Client: The target is a DUF1488 domain-containing protein from Methylobacteriaceae, with this sequence: MSETIQDDFARYTFTVYPPPVPGLPWLSVCIGPDGYVLDSEAFATQAEAMTVTQKAQEVLLASIVRKCRRPADALMH
The binder is a nanobody, and the first template is: QVQLVESGGGLVQVGGSLRLSCVVSGSNVRLILIGWYRQAPGKRREMVADIYMNGDTNYAGSVKGRFTISRDNAKKTSYLQMNNVKPEDTGVYYCRLEFLRDYWGQGTQVTVSS

The two are predicted to dock like this:
Amino acid sequence: MSETIQDDFARYTFTVYPPPVPGLPWLSVCIGPDGYVLDSEAFATQAEAMTVTQKAQEVLLASIVRKCRRPADALMH
Amino acid sequence: QVQLVESGGGLVQVGGSLRLSCVVSGSNVRLILIGWYRQAPGKRREMVADIYMNGDTNYAGSVKGRFTISRDNAKKTSYLQMNNVKPEDTGVYYCRLEFLRDYWGQGTQVTVSS
């Protein structure tokens, strides 16, 4: 992974919070580069929260990788 | 709560054009990855185009060069401009907002006729 891709990805924070009390949901939160919540969602289980969070990280990383490739592709036109 | 509502579907002649809209409503929602999918009768739902929050777009090979996806962040809306439509473009078109949560719209019918 290039340094630019790692730097861009590292500007996002993904955290999965356990329920504060039994009966409440698991919470996944993504904080974006501006320091605000980019997205958040509640899940019934830890497994679902972790799986969805991993998928979201993959989606974000793919977007960052394509951004880096698009300038090179534009120069080749 | 987040809702996705498609509009703009209808009847269009082969070779014609149609513009679909997907309005996303809900508090504190950002359009991170929004996409358009379609389902023809008897077929599986397939991706048509998607657009990331950074503006990157992807297209299915069957629509590349004919369809254009765009977004208006202020209106929380995605557009799918369909040009030079073909009979195989007939189907129900759905918008999808995905990231941590996966939301689908109800769909809008596009029918391409000769």
Structures and binding effects alike are judged in silico, from a model's view of the interface, and none of them is measured. The first step is L100I, in CDR3. What does that leucine do, and what does the swap change?

Consultant: Counting straight along each chain, the binder's L100 lies against S28, V29, D39, S40 and A56 of the target, and its backbone hydrogen-bonds to D39. Predicted affinity is essentially unchanged, so the template stays. The model now docks the binder differently, with I100 only grazing the target's V52. The contacts don't explain why so large a rearrangement costs nothing.

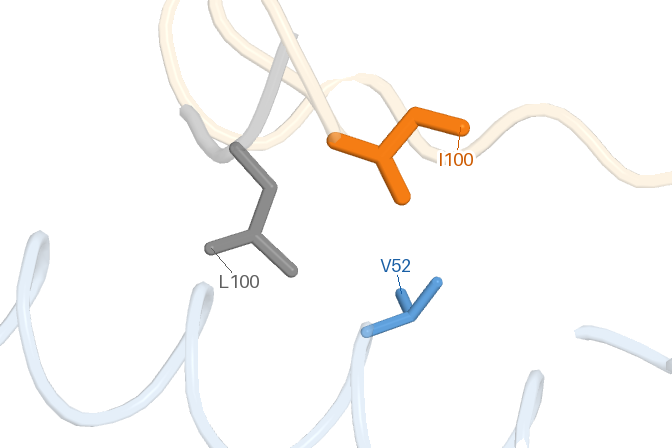
L100I in close-up: old side chain gray, new one orange, the target's V52 blue. Here and below, any dashes link polar atoms that lie close in one sampled model; the description keeps to bonds found in a majority of the models.

Client: The next step combines three swaps: I32F and L33I in CDR1, and D56E in CDR2.

Consultant: In the template, I32 rests on the target's L38 and D39, L33 lightly meets V59, and D56 sits loosely near S63, R66 and K67. Predicted affinity is lower, and the template is kept. The model finds no pose it trusts, so there are no new contacts to read. All three swaps preserve the general character of the side chain, and nothing here shows which one hurts.

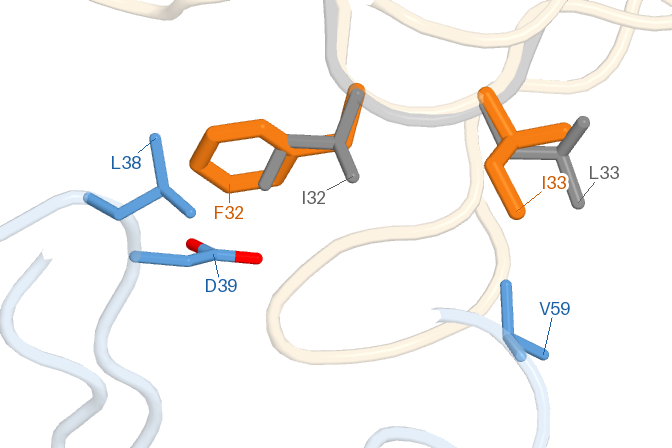
I32F and L33I, near the target's L38, D39 and V59.

Client: What about I32A in CDR1 together with L100M in CDR3?

Consultant: I32 covers the target's L38 and D39, while L100 has its broad contact with S28, V29, D39, S40 and A56 plus the backbone hydrogen bond to D39. Together the swaps are expected to reduce affinity, so the template stands. Again the model settles on no reliable pose. Alanine is much smaller than isoleucine, so lost contact with L38 may contribute, but the pair can't be separated.

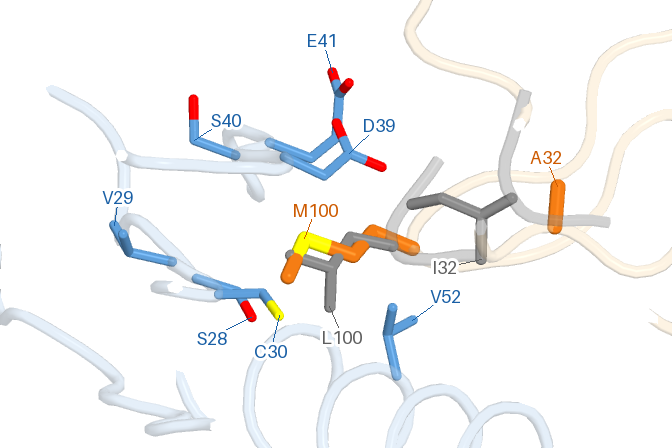
I32A and L100M, with target residues including S28, D39, S40 and V52.

Client: Now a single swap near the end of CDR3, R101N.

Consultant: R101 reaches the target's E41 and forms a salt bridge with it. Without it, predicted affinity holds level, and the template is not replaced. N101 has no lasting contact with the target, and the binder docks in a different pose. Asparagine carries no charge, so it can't replace the salt bridge; the new pose may make up for that.

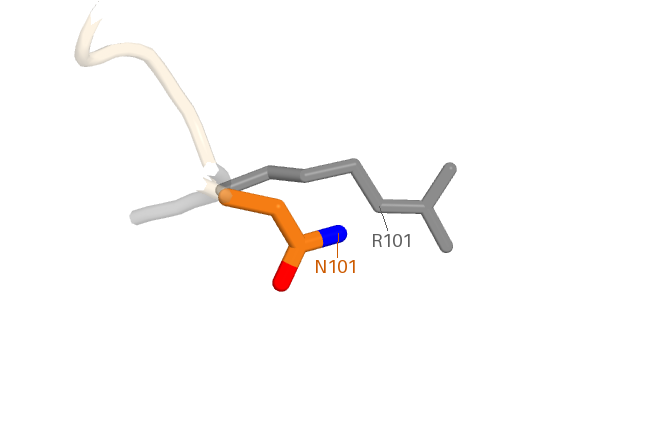
R101N, with no target residue close enough to be drawn.

Client: And Y52D, in CDR2?

Consultant: Y52 lies over V59, S63 and R66 of the target and hydrogen-bonds to R66. The swap makes no real difference to predicted affinity, so the template remains. D52 keeps only a slight touch on S63, while the binder's neighboring D56 moves against K67. That new contact between opposite charges may offset some of the lost tyrosine surface.

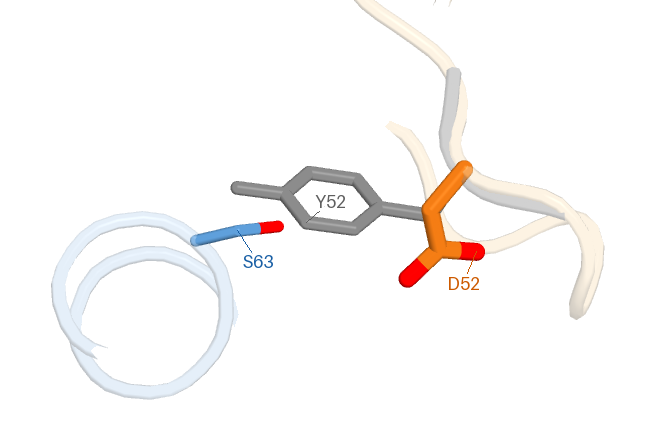
Y52D, beside the target's S63.

Client: Next come two CDR2 swaps, N54I and D56S.

Consultant: N54 hydrogen-bonds to the target's S63, and D56 hovers near S63, R66 and K67. The pair is expected to reduce affinity, and the template carries on unchanged. No dependable pose emerges. Isoleucine's side chain can't hydrogen-bond and serine has no negative charge to offer the basic R66 and K67, so either loss could matter.

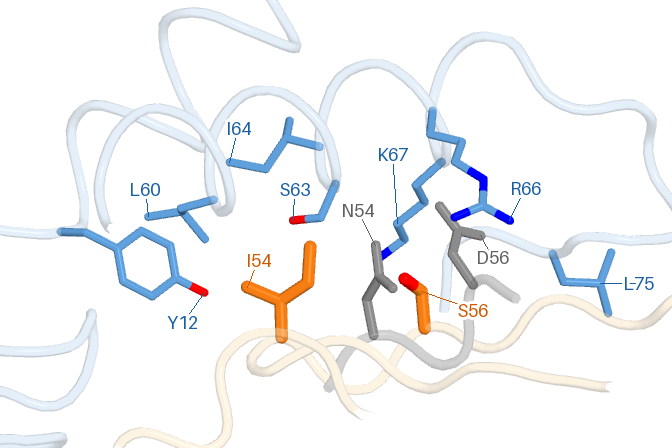
N54I and D56S, near target residues including S63, R66 and K67.

Client: F99Y in CDR3 adds just a hydroxyl group. What does the phenylalanine touch?

Consultant: F99 is buried among the target's F14, C30, D39, A56 and L60. Predicted affinity stays about where it was, and so does the template. Y99 ends up against V52 in a different pose. The extra polar group may sit poorly in that mostly greasy pocket, though the contacts don't show why the prediction comes out even.

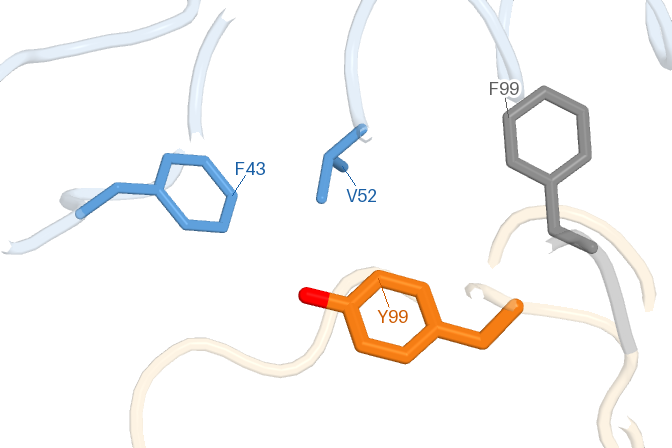
F99Y, with the target's F43 and V52.

Client: The same position comes up again, with F99L joined by D56Y in CDR2.

Consultant: F99 fills the pocket just described, and D56 stays loosely near S63, R66 and K67 of the target. This pair gives a lower predicted affinity, so the template doesn't move. The model offers no pose worth interpreting. Tyrosine removes a negative charge near two basic residues, and leucine removes an aromatic ring; the step can't say which matters.

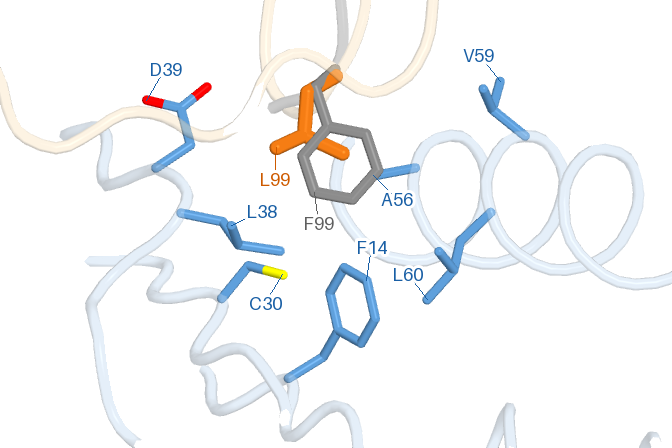
F99L, with target residues including F14, L38, A56 and L60.

Client: Then a triple: I32P in CDR1, N58Q in CDR2 and L100I in CDR3.

Consultant: I32 contacts the target's L38 and D39, N58 lies against R66, and L100 has its wide contact and backbone hydrogen bond to D39. Here predicted affinity is higher, and all three swaps enter the template. The pose shifts: P32 now meets L60, Q58 has no steady partner, and I100 spans F14, S28, V29, C30, D39, S40, E41 and F43 while its backbone still bonds to D39. Isoleucine's greasy side chain suits the nonpolar part of that surface, but L100I alone changes nothing at the start, so the gain belongs to the combination.

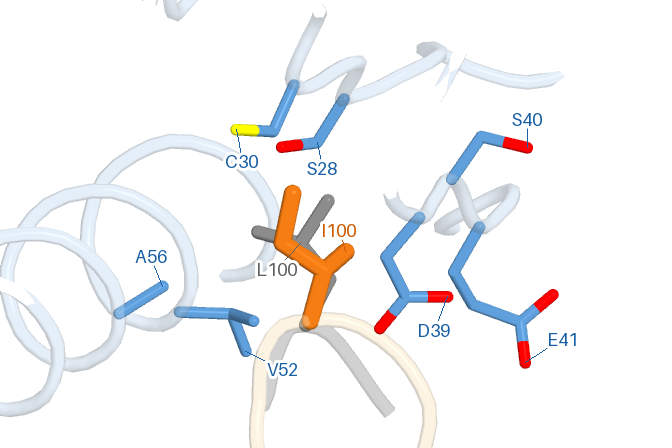
L100I, with target residues including S28, C30, D39 and E41.

Client: On this new template, R101N is tried again.

Consultant: R101 is now busier: its backbone hydrogen-bonds to the target's D39, and its side chain bonds to the backbone of S40 and forms a salt bridge with E41. The swap is expected to reduce affinity sharply, so R101 is retained. The model has no firm pose for N101. The lost charge may contribute, but the same swap is neutral on the starting design, so the effect seems to depend on the surrounding pose.

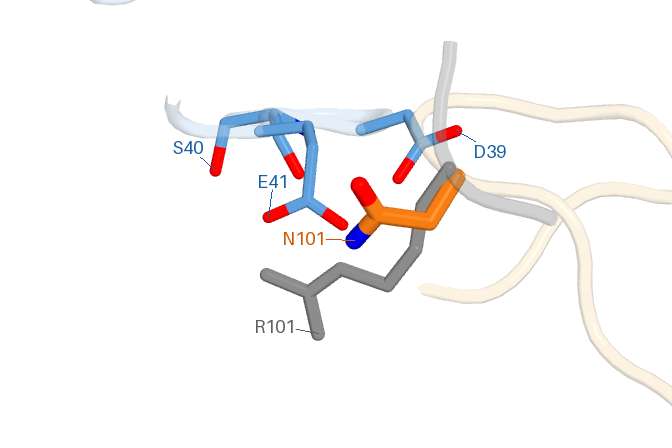
R101N, near the target's D39, S40 and E41.

Client: What of F99W?

Consultant: F99 sits among the target's F14, C30, L38, D39, A56 and L60. Predicted affinity is far lower with tryptophan, and the template keeps its phenylalanine. Once more, no trustworthy pose appears. Tryptophan is the bulkiest side chain, and it is probably too large for this enclosed spot.

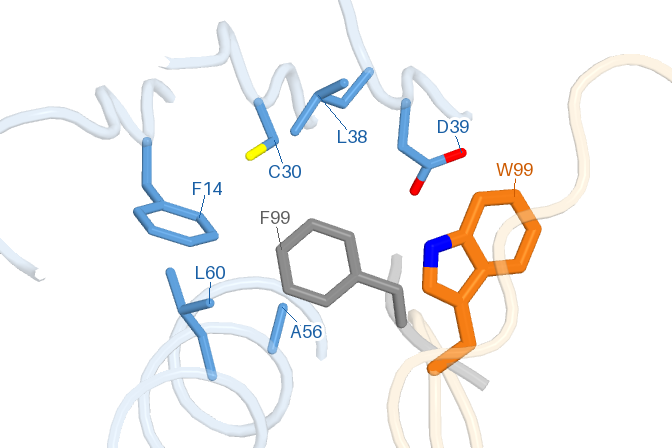
F99W, with target residues including F14, L38, A56 and L60.

Client: Tryptophan also goes into CDR2, as Y52W.

Consultant: In this template Y52 leans on A62 and S63 of the target. The swap is expected to enhance affinity, and W52 joins the template. It covers V59, L60 and S63 and hydrogen-bonds to S63. The pose shifts too, letting the binder's R30 form a salt bridge with D34 and bond to the backbone of V37. The larger aromatic surface likely suits the nonpolar V59 and L60.

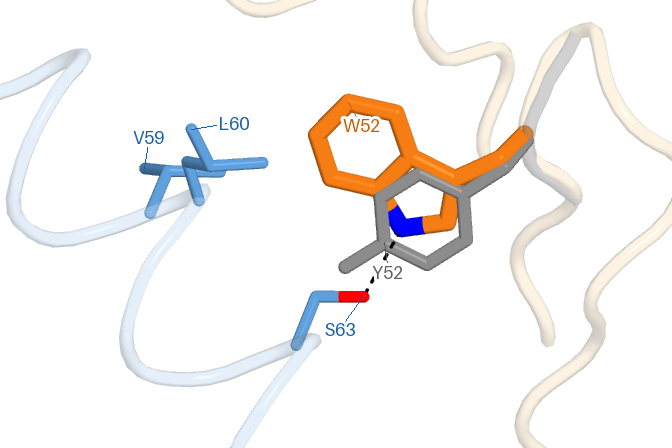
Y52W, beside the target's V59, L60 and S63.

Client: Next, Q58Y in CDR2 is paired with R101N in CDR3.

Consultant: Q58 contacts the target's R66 and hydrogen-bonds to it; R101 has a salt bridge with D39, a backbone hydrogen bond to D39, and contact with E41. Predicted affinity is higher for the pair, so both swaps are carried forward. Y58 stays against R66. N101 keeps the backbone bond to D39, and its side chain bonds to both D39 and the backbone of S40. Asparagine's small polar side chain seems well matched to those partners, but R101N gains nothing alone in two earlier templates, so credit stays with the pair.

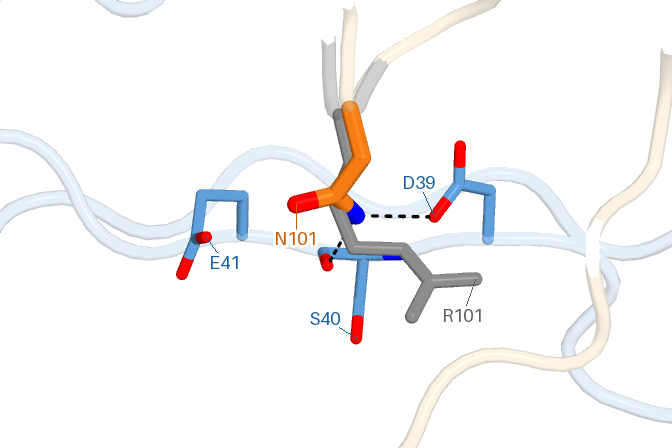
R101N, near the target's D39, S40 and E41.

Client: F99L returns, this time alone.

Consultant: F99 still occupies the pocket of F14, C30, L38, D39 and A56 on the target. On this template, leucine raises predicted affinity, and it is adopted. L99 moves against V59 and L60, and its backbone hydrogen-bonds to D39. Elsewhere, the binder's D50 gains a salt bridge with K67, and W52 reaches Y12 while giving up S63. A compact, greasy leucine plausibly suits V59 and L60.

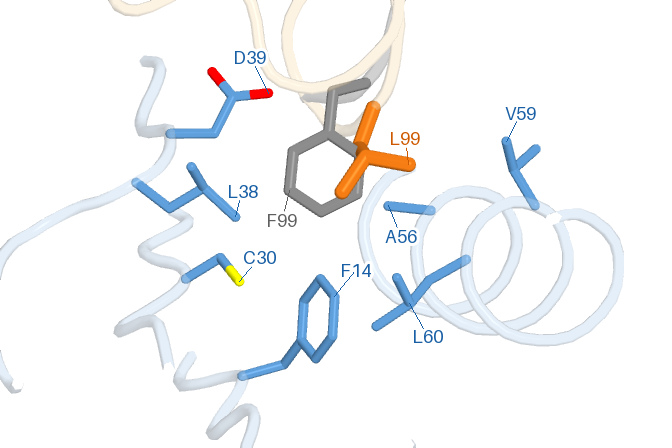
F99L, with target residues including F14, L38, V59 and L60.

Client: What happens with D50V and W52M in CDR2 plus I100V in CDR3?

Consultant: D50 has salt bridges with the target's R66 and K67; W52 covers Y12, L38, L60 and K67; I100 spans the strand residues from F14 to F43 and bonds to D39 through its backbone. The trio brings a steep drop in predicted affinity, and the template holds. No pose can be relied on. Valine at 50 can't form salt bridges, and the other two swaps give up an aromatic ring and some bulk, but their shares are unknown.

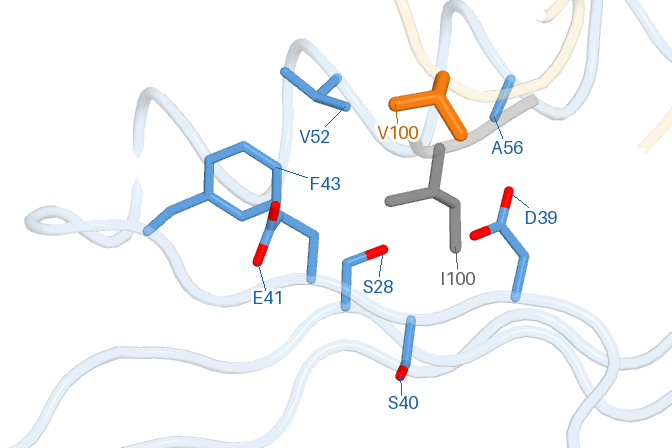
I100V, with target residues including S28, D39, E41 and F43.

Client: Then D56Q in CDR2 with Y103R, at the end of CDR3.

Consultant: D56 lies against the target's K67, and Y103 just brushes E41. The two swaps are expected to reduce affinity, leaving the template as it is. R103 does form a salt bridge with E41, and Q56 stays by K67. However, D50 loses its salt bridge with K67, W52 leaves L38, and Y58 leaves K67. Those losses probably outweigh the added charge pair.

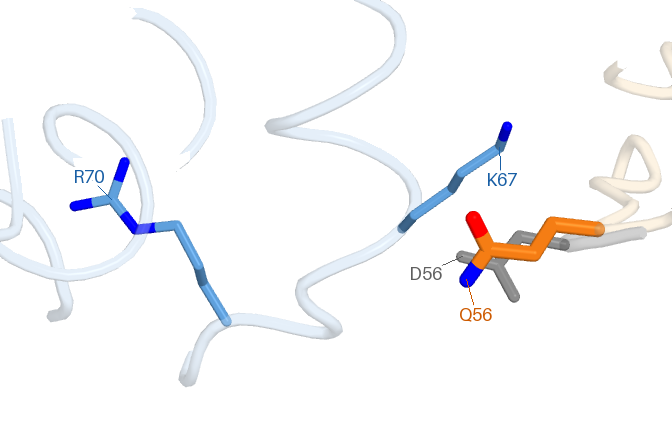
D56Q, near the target's K67 and R70.

Client: Another triple: R30L in CDR1, M53I in CDR2 and R96D in CDR3.

Consultant: R30 has a salt bridge with the target's D34, bonds to the backbone of V37 and touches L38. M53 also touches L38, and R96 sits near K55, a like charge. Predicted affinity falls a long way, so none of the three is kept. In a different pose, L30 lies among F14, D39, S40, E41 and A56, I53 meets C30 and L38, and D96 finds no steady partner. Leucine can't replace arginine's salt bridge, a likely part of the loss, though the swaps aren't separated.

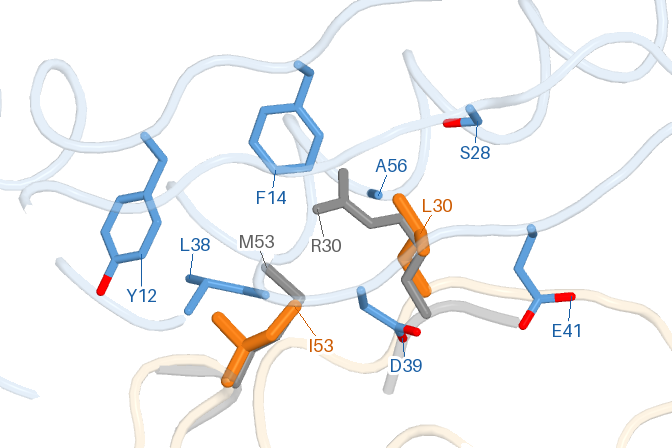
R30L and M53I, with target residues including F14, L38, D39 and E41.

Client: Y103D puts an acid at that CDR3 position instead.

Consultant: Y103 only skims the target's E41. Aspartate is expected to reduce affinity strongly, and the template keeps its tyrosine. D103 has no lasting contact; D50 loses its salt bridge with K67, and W52 trades Y12 and L38 for S63. A negative charge placed near E41 is likely to be repelled.

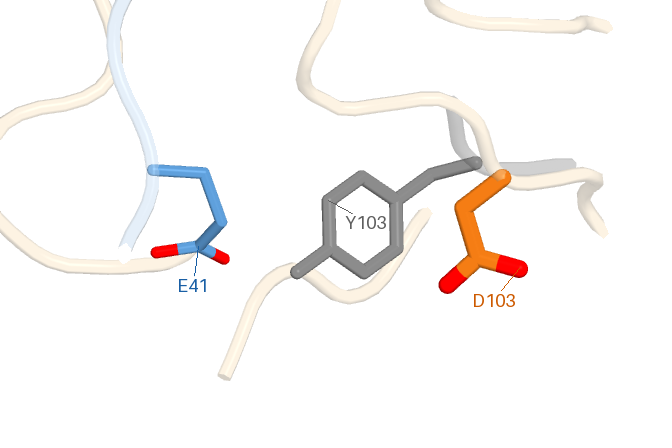
Y103D, near the target's E41.

Client: And N101H, also in CDR3?

Consultant: N101 hydrogen-bonds to the target's D39 through both backbone and side chain, and its side chain also bonds to the backbone of S40. Histidine makes predicted affinity much lower, so N101 stays. H101 keeps the bonds to D39 and adds one to E41, but loses the S40 bond. R30 also loses its salt bridge with D34, and W52 leaves Y12 and L38. The bulkier ring may disturb the fit, outweighing its extra contact.

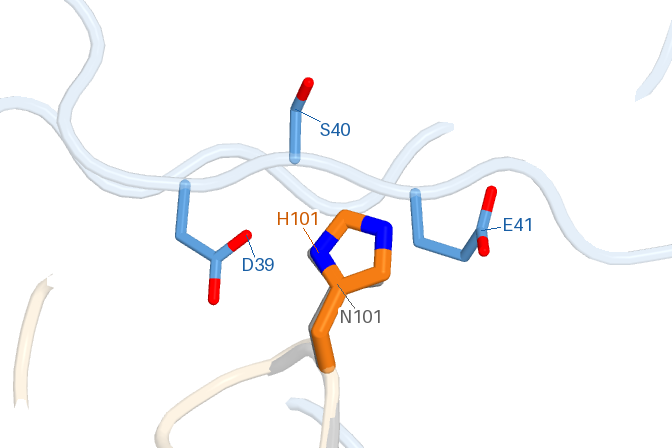
N101H, near the target's D39, S40 and E41.

Client: Which design stands as the overall best?

Consultant: It is the template formed when F99L is adopted. It carries I32P, Y52W, N58Y, F99L, L100I and R101N, and its predicted affinity is far higher than the starting design's. The model is confident of this interface, though actual binding remains unknown. Its sequence is: QVQLVESGGGLVQVGGSLRLSCVVSGSNVRLPLIGWYRQAPGKRREMVADIWMNGDTYYAGSVKGRFTISRDNAKKTSYLQMNNVKPEDTGVYYCRLELINDYWGQGTQVTVSS

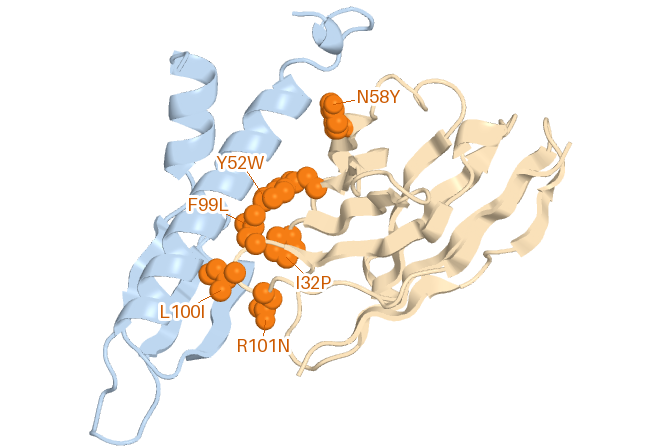
The whole final complex, target pale blue and binder pale orange, with the side chains that differ from the start as orange spheres.

Client: So what does this target want from a binder?

Consultant: The predictions favor a greasy CDR3 tip flanked by well-placed charges. At 100, isoleucine covers the strand residues around D39, although its benefit appears only in combination. At 99, leucine is favored on the later template, against V59 and L60; tryptophan looks too big, and tyrosine brings no gain. At 101, asparagine works beside D39 and S40 once Y58 is also present, while histidine is strongly disfavored.

In CDR2, position 52 favors a broad aromatic, with tryptophan predicted to beat tyrosine. Y58 lies along R66 and K67, and D50 pairs with both, so an acid at 50 and an aromatic at 58 fit that basic patch. D56 adds a negative charge nearby; every swap tried there comes in a losing combination, so its own weight is uncertain.

In CDR1, R30 suits the acidic D34, and P32 sits against L38 and D39, though proline is never tested alone.

What to avoid, on these predictions, is an acid at 103, near E41, and excess bulk at 99. It also seems unwise to give up the charges at 30 and 50, though those losses are seen only alongside other swaps. Finally, a swap's value depends on its template: R101N and F99L each fare differently as the surrounding residues change, so a swap that fails once may merit another try.